Nanobody swaps against a mycobacterial Sushi domain-containing protein

An arginine stands on a strand at this site on the Sushi domain-containing protein from Mycobacteroides, with hydrophobic strand residues nearby and acidic loops around them. The binder is a nanobody. All structures here are computed, and each effect on binding reflects a model's assessment of the interface, not a measurement.

Target: MCFGTGSPPALADTYGVRHFTTPSGNIFCIIVNEWPKPSVRCDLNEATFTPPPRPSTDCHGVWGRSVTMTIGESPAFHCISDWAGGENLFVLKYGDDTKVGPFQCSSGVDGITCVDTTTGRGFRLARQSYEFLR

Starting nanobody: DVQLQESGGGLVQAGGSLRLSCAASGSTSTLIGMGWWRQAPGKEREFVARIKNDGSTKLADSVKGRFTISIDSAENTLALQMNRLKPEDTAVYYCFARSVFDYWGQGTQVTVSS

Predicted structure:
């Protein structure tokens, strides 16, 4: 088995999984447009910015390298497993964007920007900085 | 959501073999990868092996040549075949799955006696 009915193509998955990286290979994103909670996540392989303080929850992994946003909610950092060196299936070139359901992610030299198009909330992630968008 | 259930752990003599299984249920079509991590007493959890939705695999250097990761697509289960087990392989083995969120199983104990 590949997961589900086969590996969905990164470019055309209207049923709801899009997995991609940026040209530098430093940022990996997953968009899931599946009820009940469509969501997007982007991970940084390397970052130099100072993230928000680590929460006191049971985190068995890495803090400050991953931002997640669920439909209708604000983006937030999440504790993730250390997934050493994911291979990239699809590269979202600088200047391009991709949209799956309510989420649109745009790739630029200043990082990846993902927006919940129903609220205008979103985030930008790059090696040197992050921003949460209203 | 995705639920993961490990099985196949137990006690084995050094040099022996075990096969761990992980059954996945729920929104499994959203997964982009699955794998195994382990945690020995007093140590941090460490990566063992993973398989991605494109079929590619990666194993930790400490288990290369001894462990094999695979998916049974008919059963929707992840497997870890562990051969030539050593006492240092003793740990709780966790199945994990990745989508937007990371999902973990409860863990299964593997004990390798000398």
């Amino acid at each position: 088995m590949c997961f589900g009915t086969g590996s969905p193509p990164a470019l055309a998955d209207t049923y709801g999984v899009r997995h991609f990286t940026t040209p530098s290979g430093n940022i990996f994103c997953i968009i899931v447009n599946e009820w009940p909670k469509p969501s997007v996540r982007c991970d940084l392989n390397e970052a130099t910015f100072t993230p928000p303080p680590r929460p006191s929850t049971d985190c068995h992994g890495v803090w400050g390298r991953s931002v997640t946003m669920t439909i209708g909610e604000s983006p937030a950092f999440h504790c993730i497993s250390d997934w050493a060196g994911g291979e990239n299936l699809f590269v979202l070139k600088y200047g391009d964007d991709t949209k799956v359901g309510p989420f649109q992610c745009s790739s630029g030299v200043d990082g990846i920007t993902c927006v919940d198009t129903t609220t205008g909330r979103g985030f930008r992630l790059a090696r040197q900085s992050y921003e949460f968008l209203r | 959501d995705v639920q993961l259930q490990e099985s196949g752990g137990g006690l084995v003599q050094a040099g022996g073999s075990l096969r761990l299984s992980c059954a996945a249920s729920g929104s499994t079509s959203t997964l982009i990868g699955m794998g195994w991590w382990r945690q020995a007493p007093g140590k941090e959890r460490e990566f063992v092996a993973r398989i991605k939705n494109d079929g590619s695999t990666k194993l930790a250097d400490s288990v290369k040549g001894r462990f094999t990761i695979s998916i049974d697509s008919a059963e929707n289960t992840l497997a870890l075949q562990m051969n030539r087990l050593k006492p240092e392989d003793t740990a709780v083995y966790y199945c994990f799955a990745r989508s937007v969120f990371d999902y973990w199983g409860q863990g299964t104990q593997v004990t390798v006696s000398s």

Numbering is sequential along each chain, with no antibody scheme applied. That arginine is the target's Arg41. Swaps always refer to the nanobody, and each variant is built on and compared with the best design so far, initially the starting one.

1. S29W and G33I change CDR1, where Ser29 grazes target Val17 and Glu34 and Gly33 has no steady contact. V100N replaces a CDR3 valine lying against target Ile30, Val32, Ser39, Val40 and Arg41. The combination is predicted to be neutral and is not kept. Trp29 rests on Glu34, and Asn100 hydrogen-bonds to Ser39 but packs only against target Val32, so gains may offset losses.

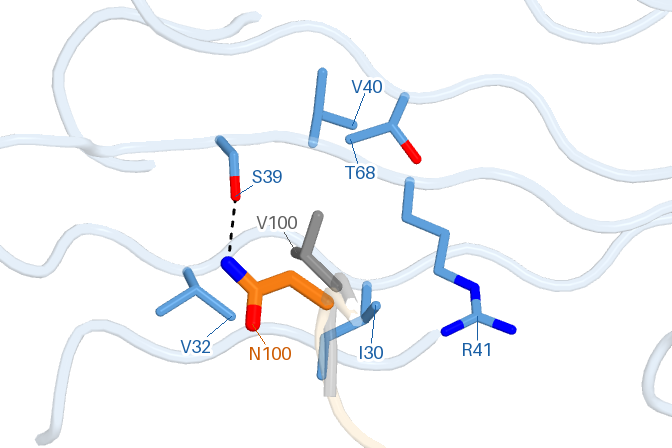
V100N (old side chain gray, new orange) with target Ile30, Val32, Ser39, Val40, Arg41 and Thr68 in blue. These views use one predicted model apiece and draw its polar contacts as dashes; the description keeps to bonds found in a majority of the models.

2. R50Y and K52Y alter CDR2, where Arg50 brushes target Gly85 and Glu87 and Lys52 hydrogen-bonds to the Glu87 backbone. D102S replaces a CDR3 aspartate that salt-bridges to target Arg41 and hydrogen-bonds to Ser81. Predicted affinity decreases sharply. No reliable pose emerges; removing three charges that face oppositely charged target residues may be responsible.

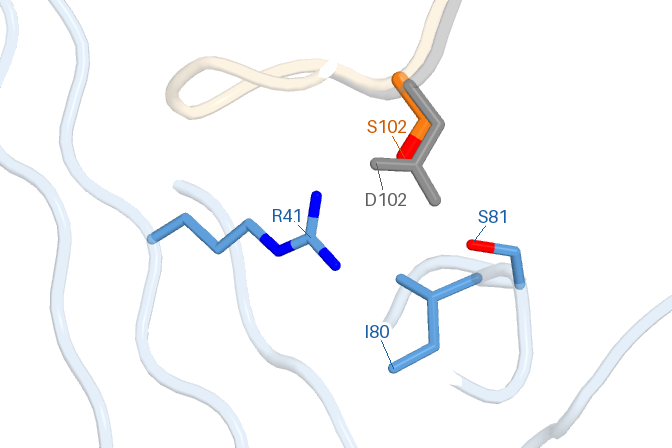
D102S, overlaid on the earlier pose, with target Arg41, Ile80 and Ser81.

3. T30L and M34F enlarge two CDR1 residues: Thr30 touches target Val17, Val32 and Glu34, and Met34 touches Phe3. This variant is expected to be a much weaker binder. The model cannot place it confidently, so crowding is only a guess.

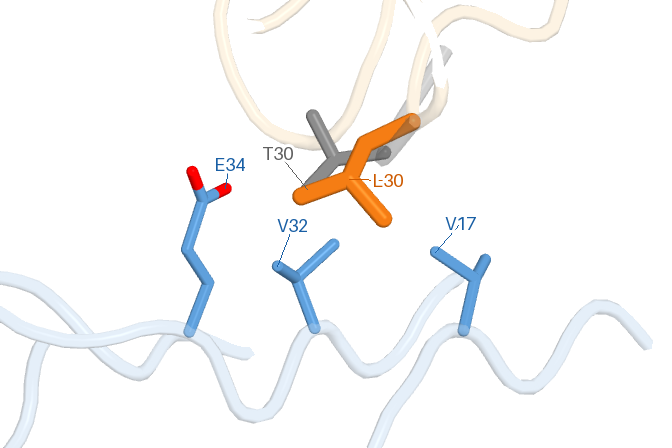
T30L with target Val17, Val32 and Glu34.

4. K52R, V100E and D102E change the residues contacting the target's Glu87 backbone, the patch around its Ile30, and its Arg41, respectively. The modelled interaction gets far weaker. The pose is uncertain, but putting a carboxylate against hydrophobic side chains at position 100 is plausibly costly.

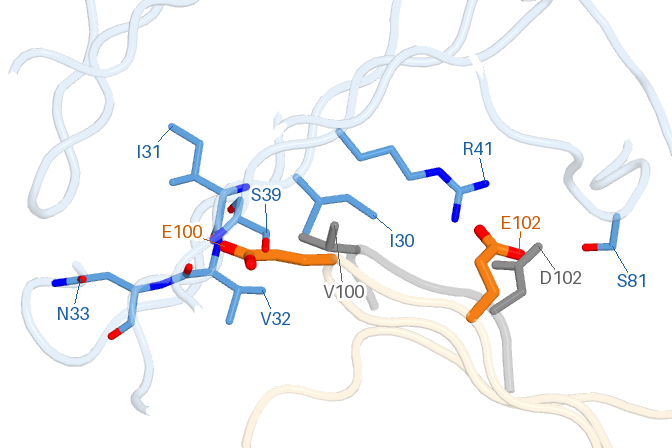
V100E and D102E, overlaid on the earlier pose, near target Ile30, Val32, Ser39, Arg41 and Ser81.

5. S27N, T30I and S56H replace a CDR1 serine skimming target Glu34, the threonine on target Val17, Val32 and Glu34, and a CDR2 serine without a steady partner. Predicted affinity is about unchanged, and the starting design stays. Asn27 hydrogen-bonds to Glu34 and His56 to target Glu87. These exposed bonds may add little, while the nanobody's Ile30 lets go of Val17 and its Trp37 leaves target Asp82.

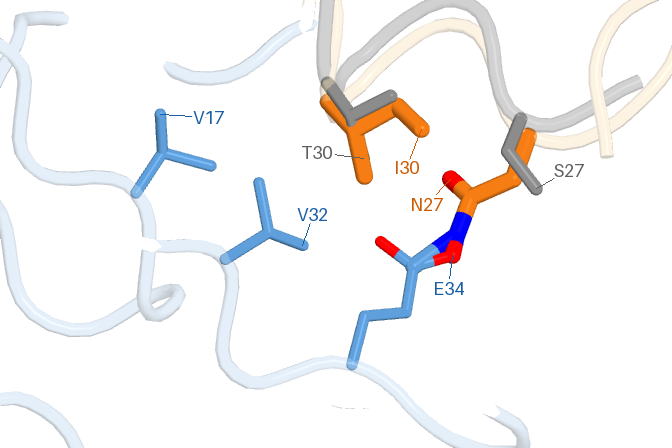
T30I and S27N with target Val17, Val32 and Glu34.

6. I32S shrinks a CDR1 side chain resting on target His19 and Ile30. R50K and S56Y come with it, at CDR2 positions with little or no contact. The set is predicted to be strongly deleterious. No dependable pose results, though serine would probably cover target Ile30 poorly.

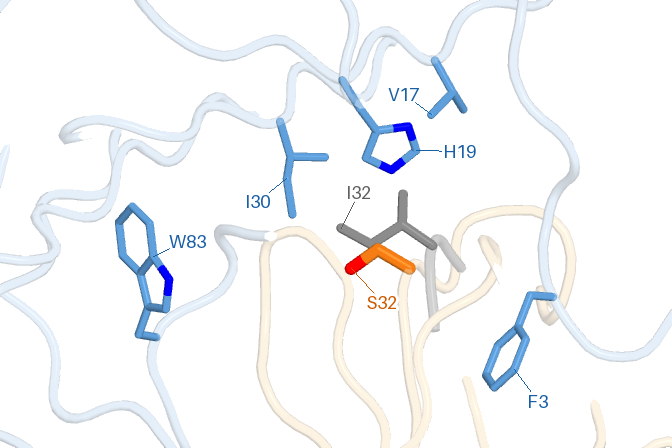
I32S with target Phe3, Val17, His19, Ile30 and Trp83.

7. S56P replaces the unengaged CDR2 serine, and D102N changes the partner of target Arg41 and Ser81. Predicted affinity decreases steeply. The model finds no convincing placement. Asparagine cannot form the salt bridge, but proline could also distort CDR2.

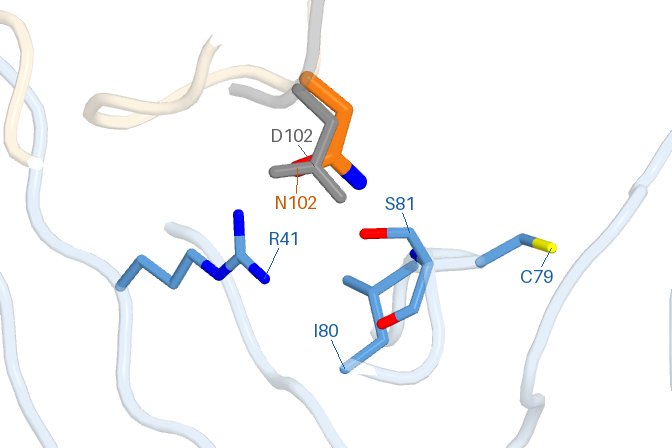
D102N, overlaid on the earlier pose, with target Arg41, Cys79, Ile80 and Ser81.

8. S27L changes the serine at the edge of target Glu34, and I32L reshapes the contact with target His19 and Ile30. The modelled interaction gets weaker. The pose is unresolved; position 32 may prefer a side chain branched close to the backbone, or leucine may suit Glu34 poorly.

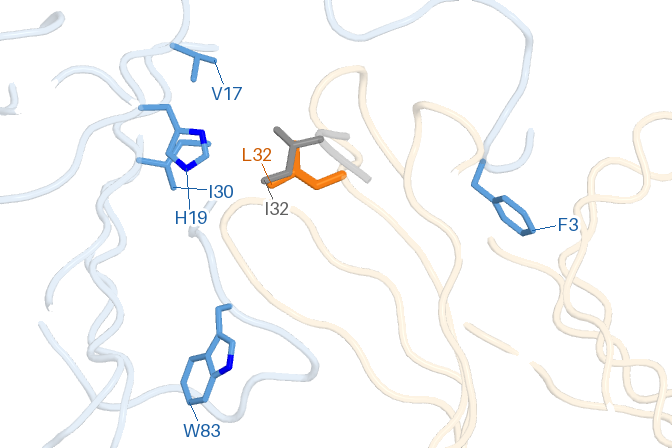
I32L with target Phe3, Val17, His19, Ile30 and Trp83.

9. D54G removes a CDR2 side chain with no steady contact, and V100T replaces the valine on target Ile30, Val32, Ser39, Val40 and Arg41. Predicted affinity increases, making this the best design so far. Thr100 keeps all five neighbors and hydrogen-bonds to Ser39, while its backbone now bonds to target Thr68 instead of Arg41. Threonine seems to unite valine's shape with the polar contact asparagine offered, although Gly54 may contribute. The nanobody's Ser29 and Arg98 also gain bonds to target Glu34 and Asp43, respectively.

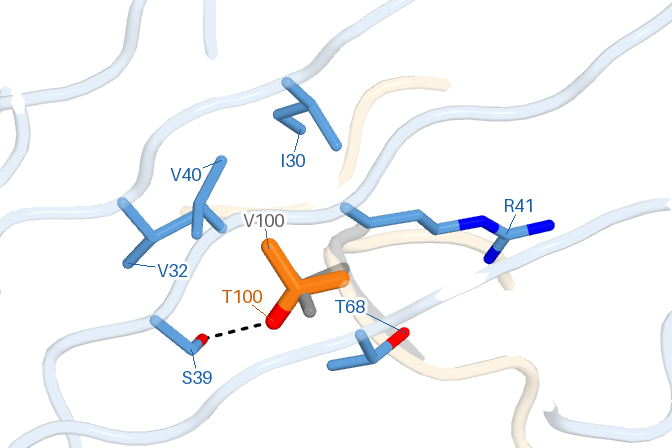
V100T with target Ile30, Val32, Ser39, Val40, Arg41 and Thr68.

10. G33D replaces a glycine grazing target Phe3 and Trp83, F96Y changes a CDR3 ring lying on Ser81 and Trp83, and D102E lengthens the partner of Arg41. The result is expected to be a weaker binder. Glu102 retains the salt bridge and Ser81 hydrogen bonds, whereas Tyr96 loses Trp83 and Asp33 finds no partner. Poorer packing around Trp83 is a possible cause.

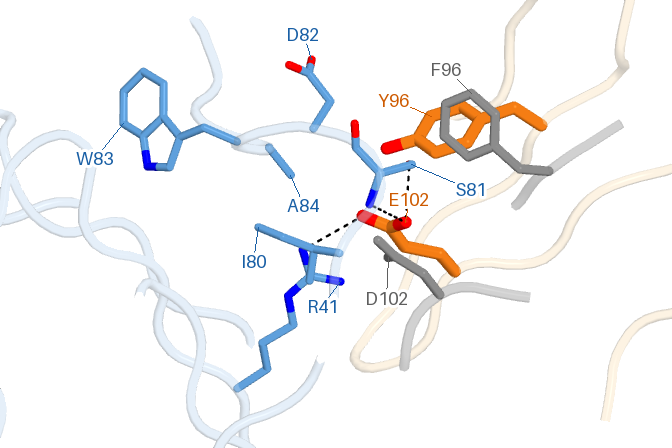
D102E and F96Y near target Arg41, Ile80, Ser81, Asp82 and Trp83.

11. G33A adds a methyl group near target Phe3 and Trp83. R98L replaces a CDR3 arginine that bonds to target Asp43 and Ser81 and lies against Trp83 and the like-charged Arg41. T100I changes the threonine bonded to target Ser39. Together they are predicted to be highly deleterious. Leu98 touches only Asp82, Ile100 loses its hydrogen bonds and its Arg41 contact, and the nanobody's Arg50 and Phe96 leave Trp83. The losses probably add up.

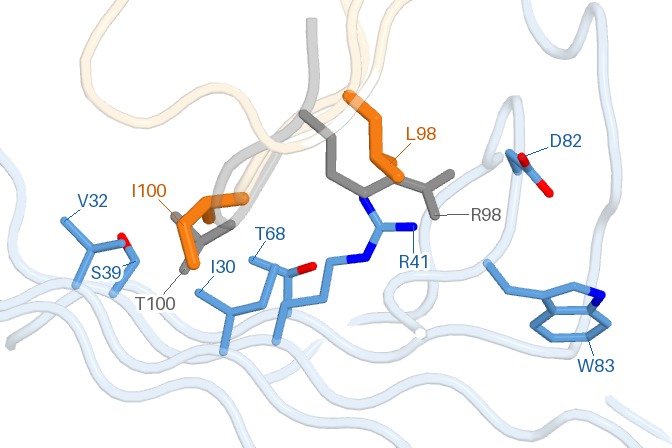
T100I and R98L near target Ile30, Val32, Ser39, Arg41, Asp82 and Trp83.

12. S29Y replaces the serine bonded to target Glu34, I32V trims the contact with target His19 and Ile30, and R98I changes the arginine beside target Arg41, Asp43, Ser81 and Trp83. The modelled interaction gets stronger, and this becomes the best design so far. The pose shifts: Tyr29 keeps the Glu34 bond and adds packing on Val17, the nanobody's Val32 holds both contacts, and its Arg50 salt-bridges to Asp82. Ile98 touches only Asp82, as leucine did, so its contacts alone don't explain the gain. Less repulsion from Arg41 may help when Thr100 is retained.

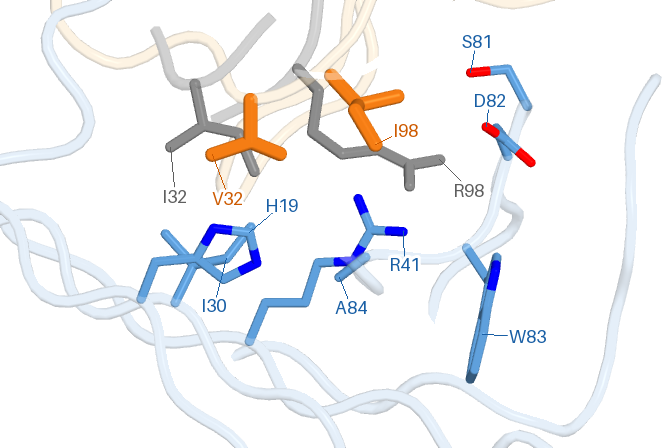
R98I and I32V near target His19, Ile30, Arg41, Ser81, Asp82 and Trp83.

13. K52R replaces a lysine that now salt-bridges to target Asp82 and hydrogen-bonds to the Trp83 and Gly85 backbone. T100I again changes the partner of target Ser39. Predicted affinity decreases. Arg52 merely rests on Gly85, and Ile100 lacks the Ser39 bond and Arg41 contact. Either loss could account for the drop.

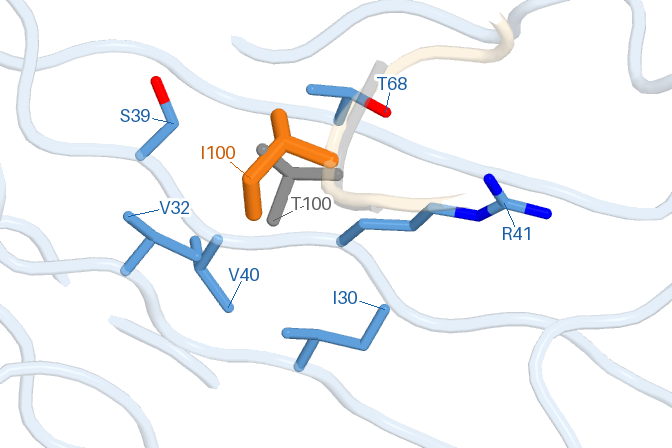
T100I with target Ile30, Val32, Ser39, Val40, Arg41 and Thr68.

14. N53S changes a CDR2 residue skimming the target loop from Phe3 to Gly6, and F101H replaces a CDR3 ring on target Ser39. The modelled interaction holds level, so neither swap is kept. Ser53 settles against Phe3 while His101 makes only glancing contacts, perhaps an even trade.

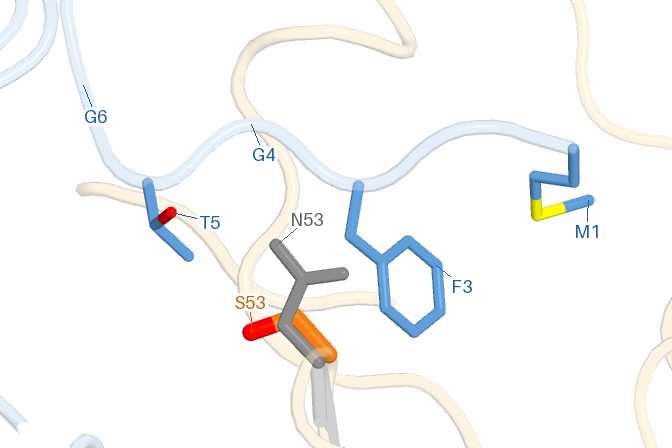
N53S with target Met1, Phe3, Gly4, Thr5 and Gly6.

15. N53S and F101H return, at the residues near target Phe3 and Ser39, joined by S56T at a serine now touching target Glu87. This too is predicted to be neutral and is not kept. Thr56 adds a hydrogen bond to Glu87, which apparently counts for little, as with histidine earlier.

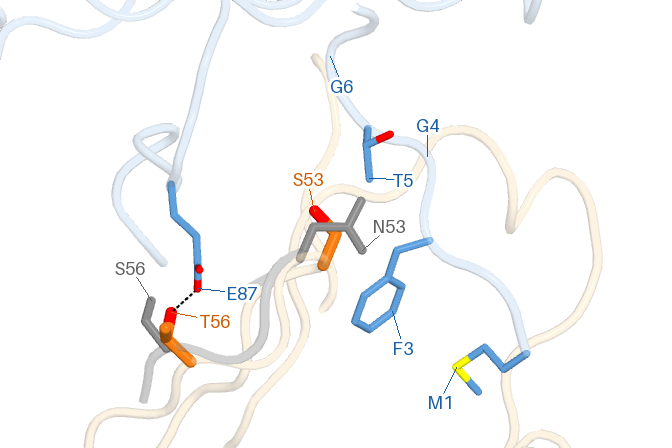
N53S and S56T with target Met1, Phe3, Gly4, Thr5, Gly6 and Glu87.

The best design overall is variant 12, carrying S29Y, I32V, D54G, R98I and V100T. It is expected to be a much stronger binder than the start, with moderate confidence in its modelled interface.

Final nanobody: DVQLQESGGGLVQAGGSLRLSCAASGSTYTLVGMGWWRQAPGKEREFVARIKNGGSTKLADSVKGRFTISIDSAENTLALQMNRLKPEDTAVYYCFAISTFDYWGQGTQVTVSS

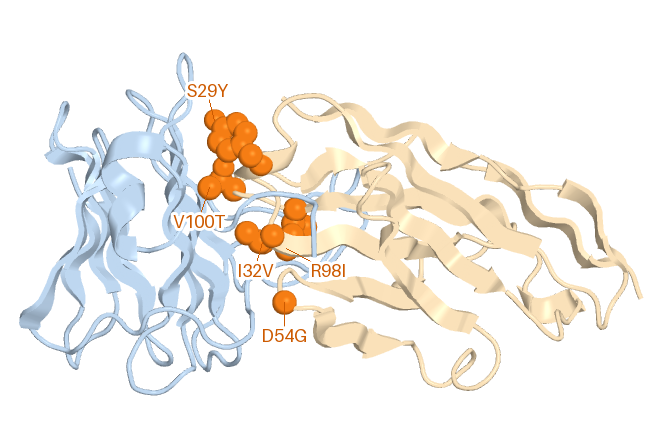
The final complex, target pale blue and nanobody pale orange, with changed side chains as orange spheres.

So what does this target want? No swap was tried alone, so these preferences are inferences. In CDR3, the predictions favor threonine at 100, compact enough for the target's Ile30 and Val32 patch and able to bond to Ser39. They also favor aspartate at 102, facing Arg41 and Ser81; every variant replacing it fares worse. Phe96 and Ile98 cover target Asp82, and position 98 needs no charge.

In CDR1, the favored arrangement has tyrosine at 29 across target Val17 and Glu34, a small branched hydrophobe at 32 against His19, and Leu31 and Met34 on Phe3. In CDR2, Arg50 and Lys52 supply positive charge for target Asp82.

The predictions argue against glutamate or isoleucine at 100, serine or leucine at 32, replacing Lys52, and enlarging positions 30 and 34 together. Extra hydrogen bonds from position 56 to target Glu87 bring no evident predicted benefit.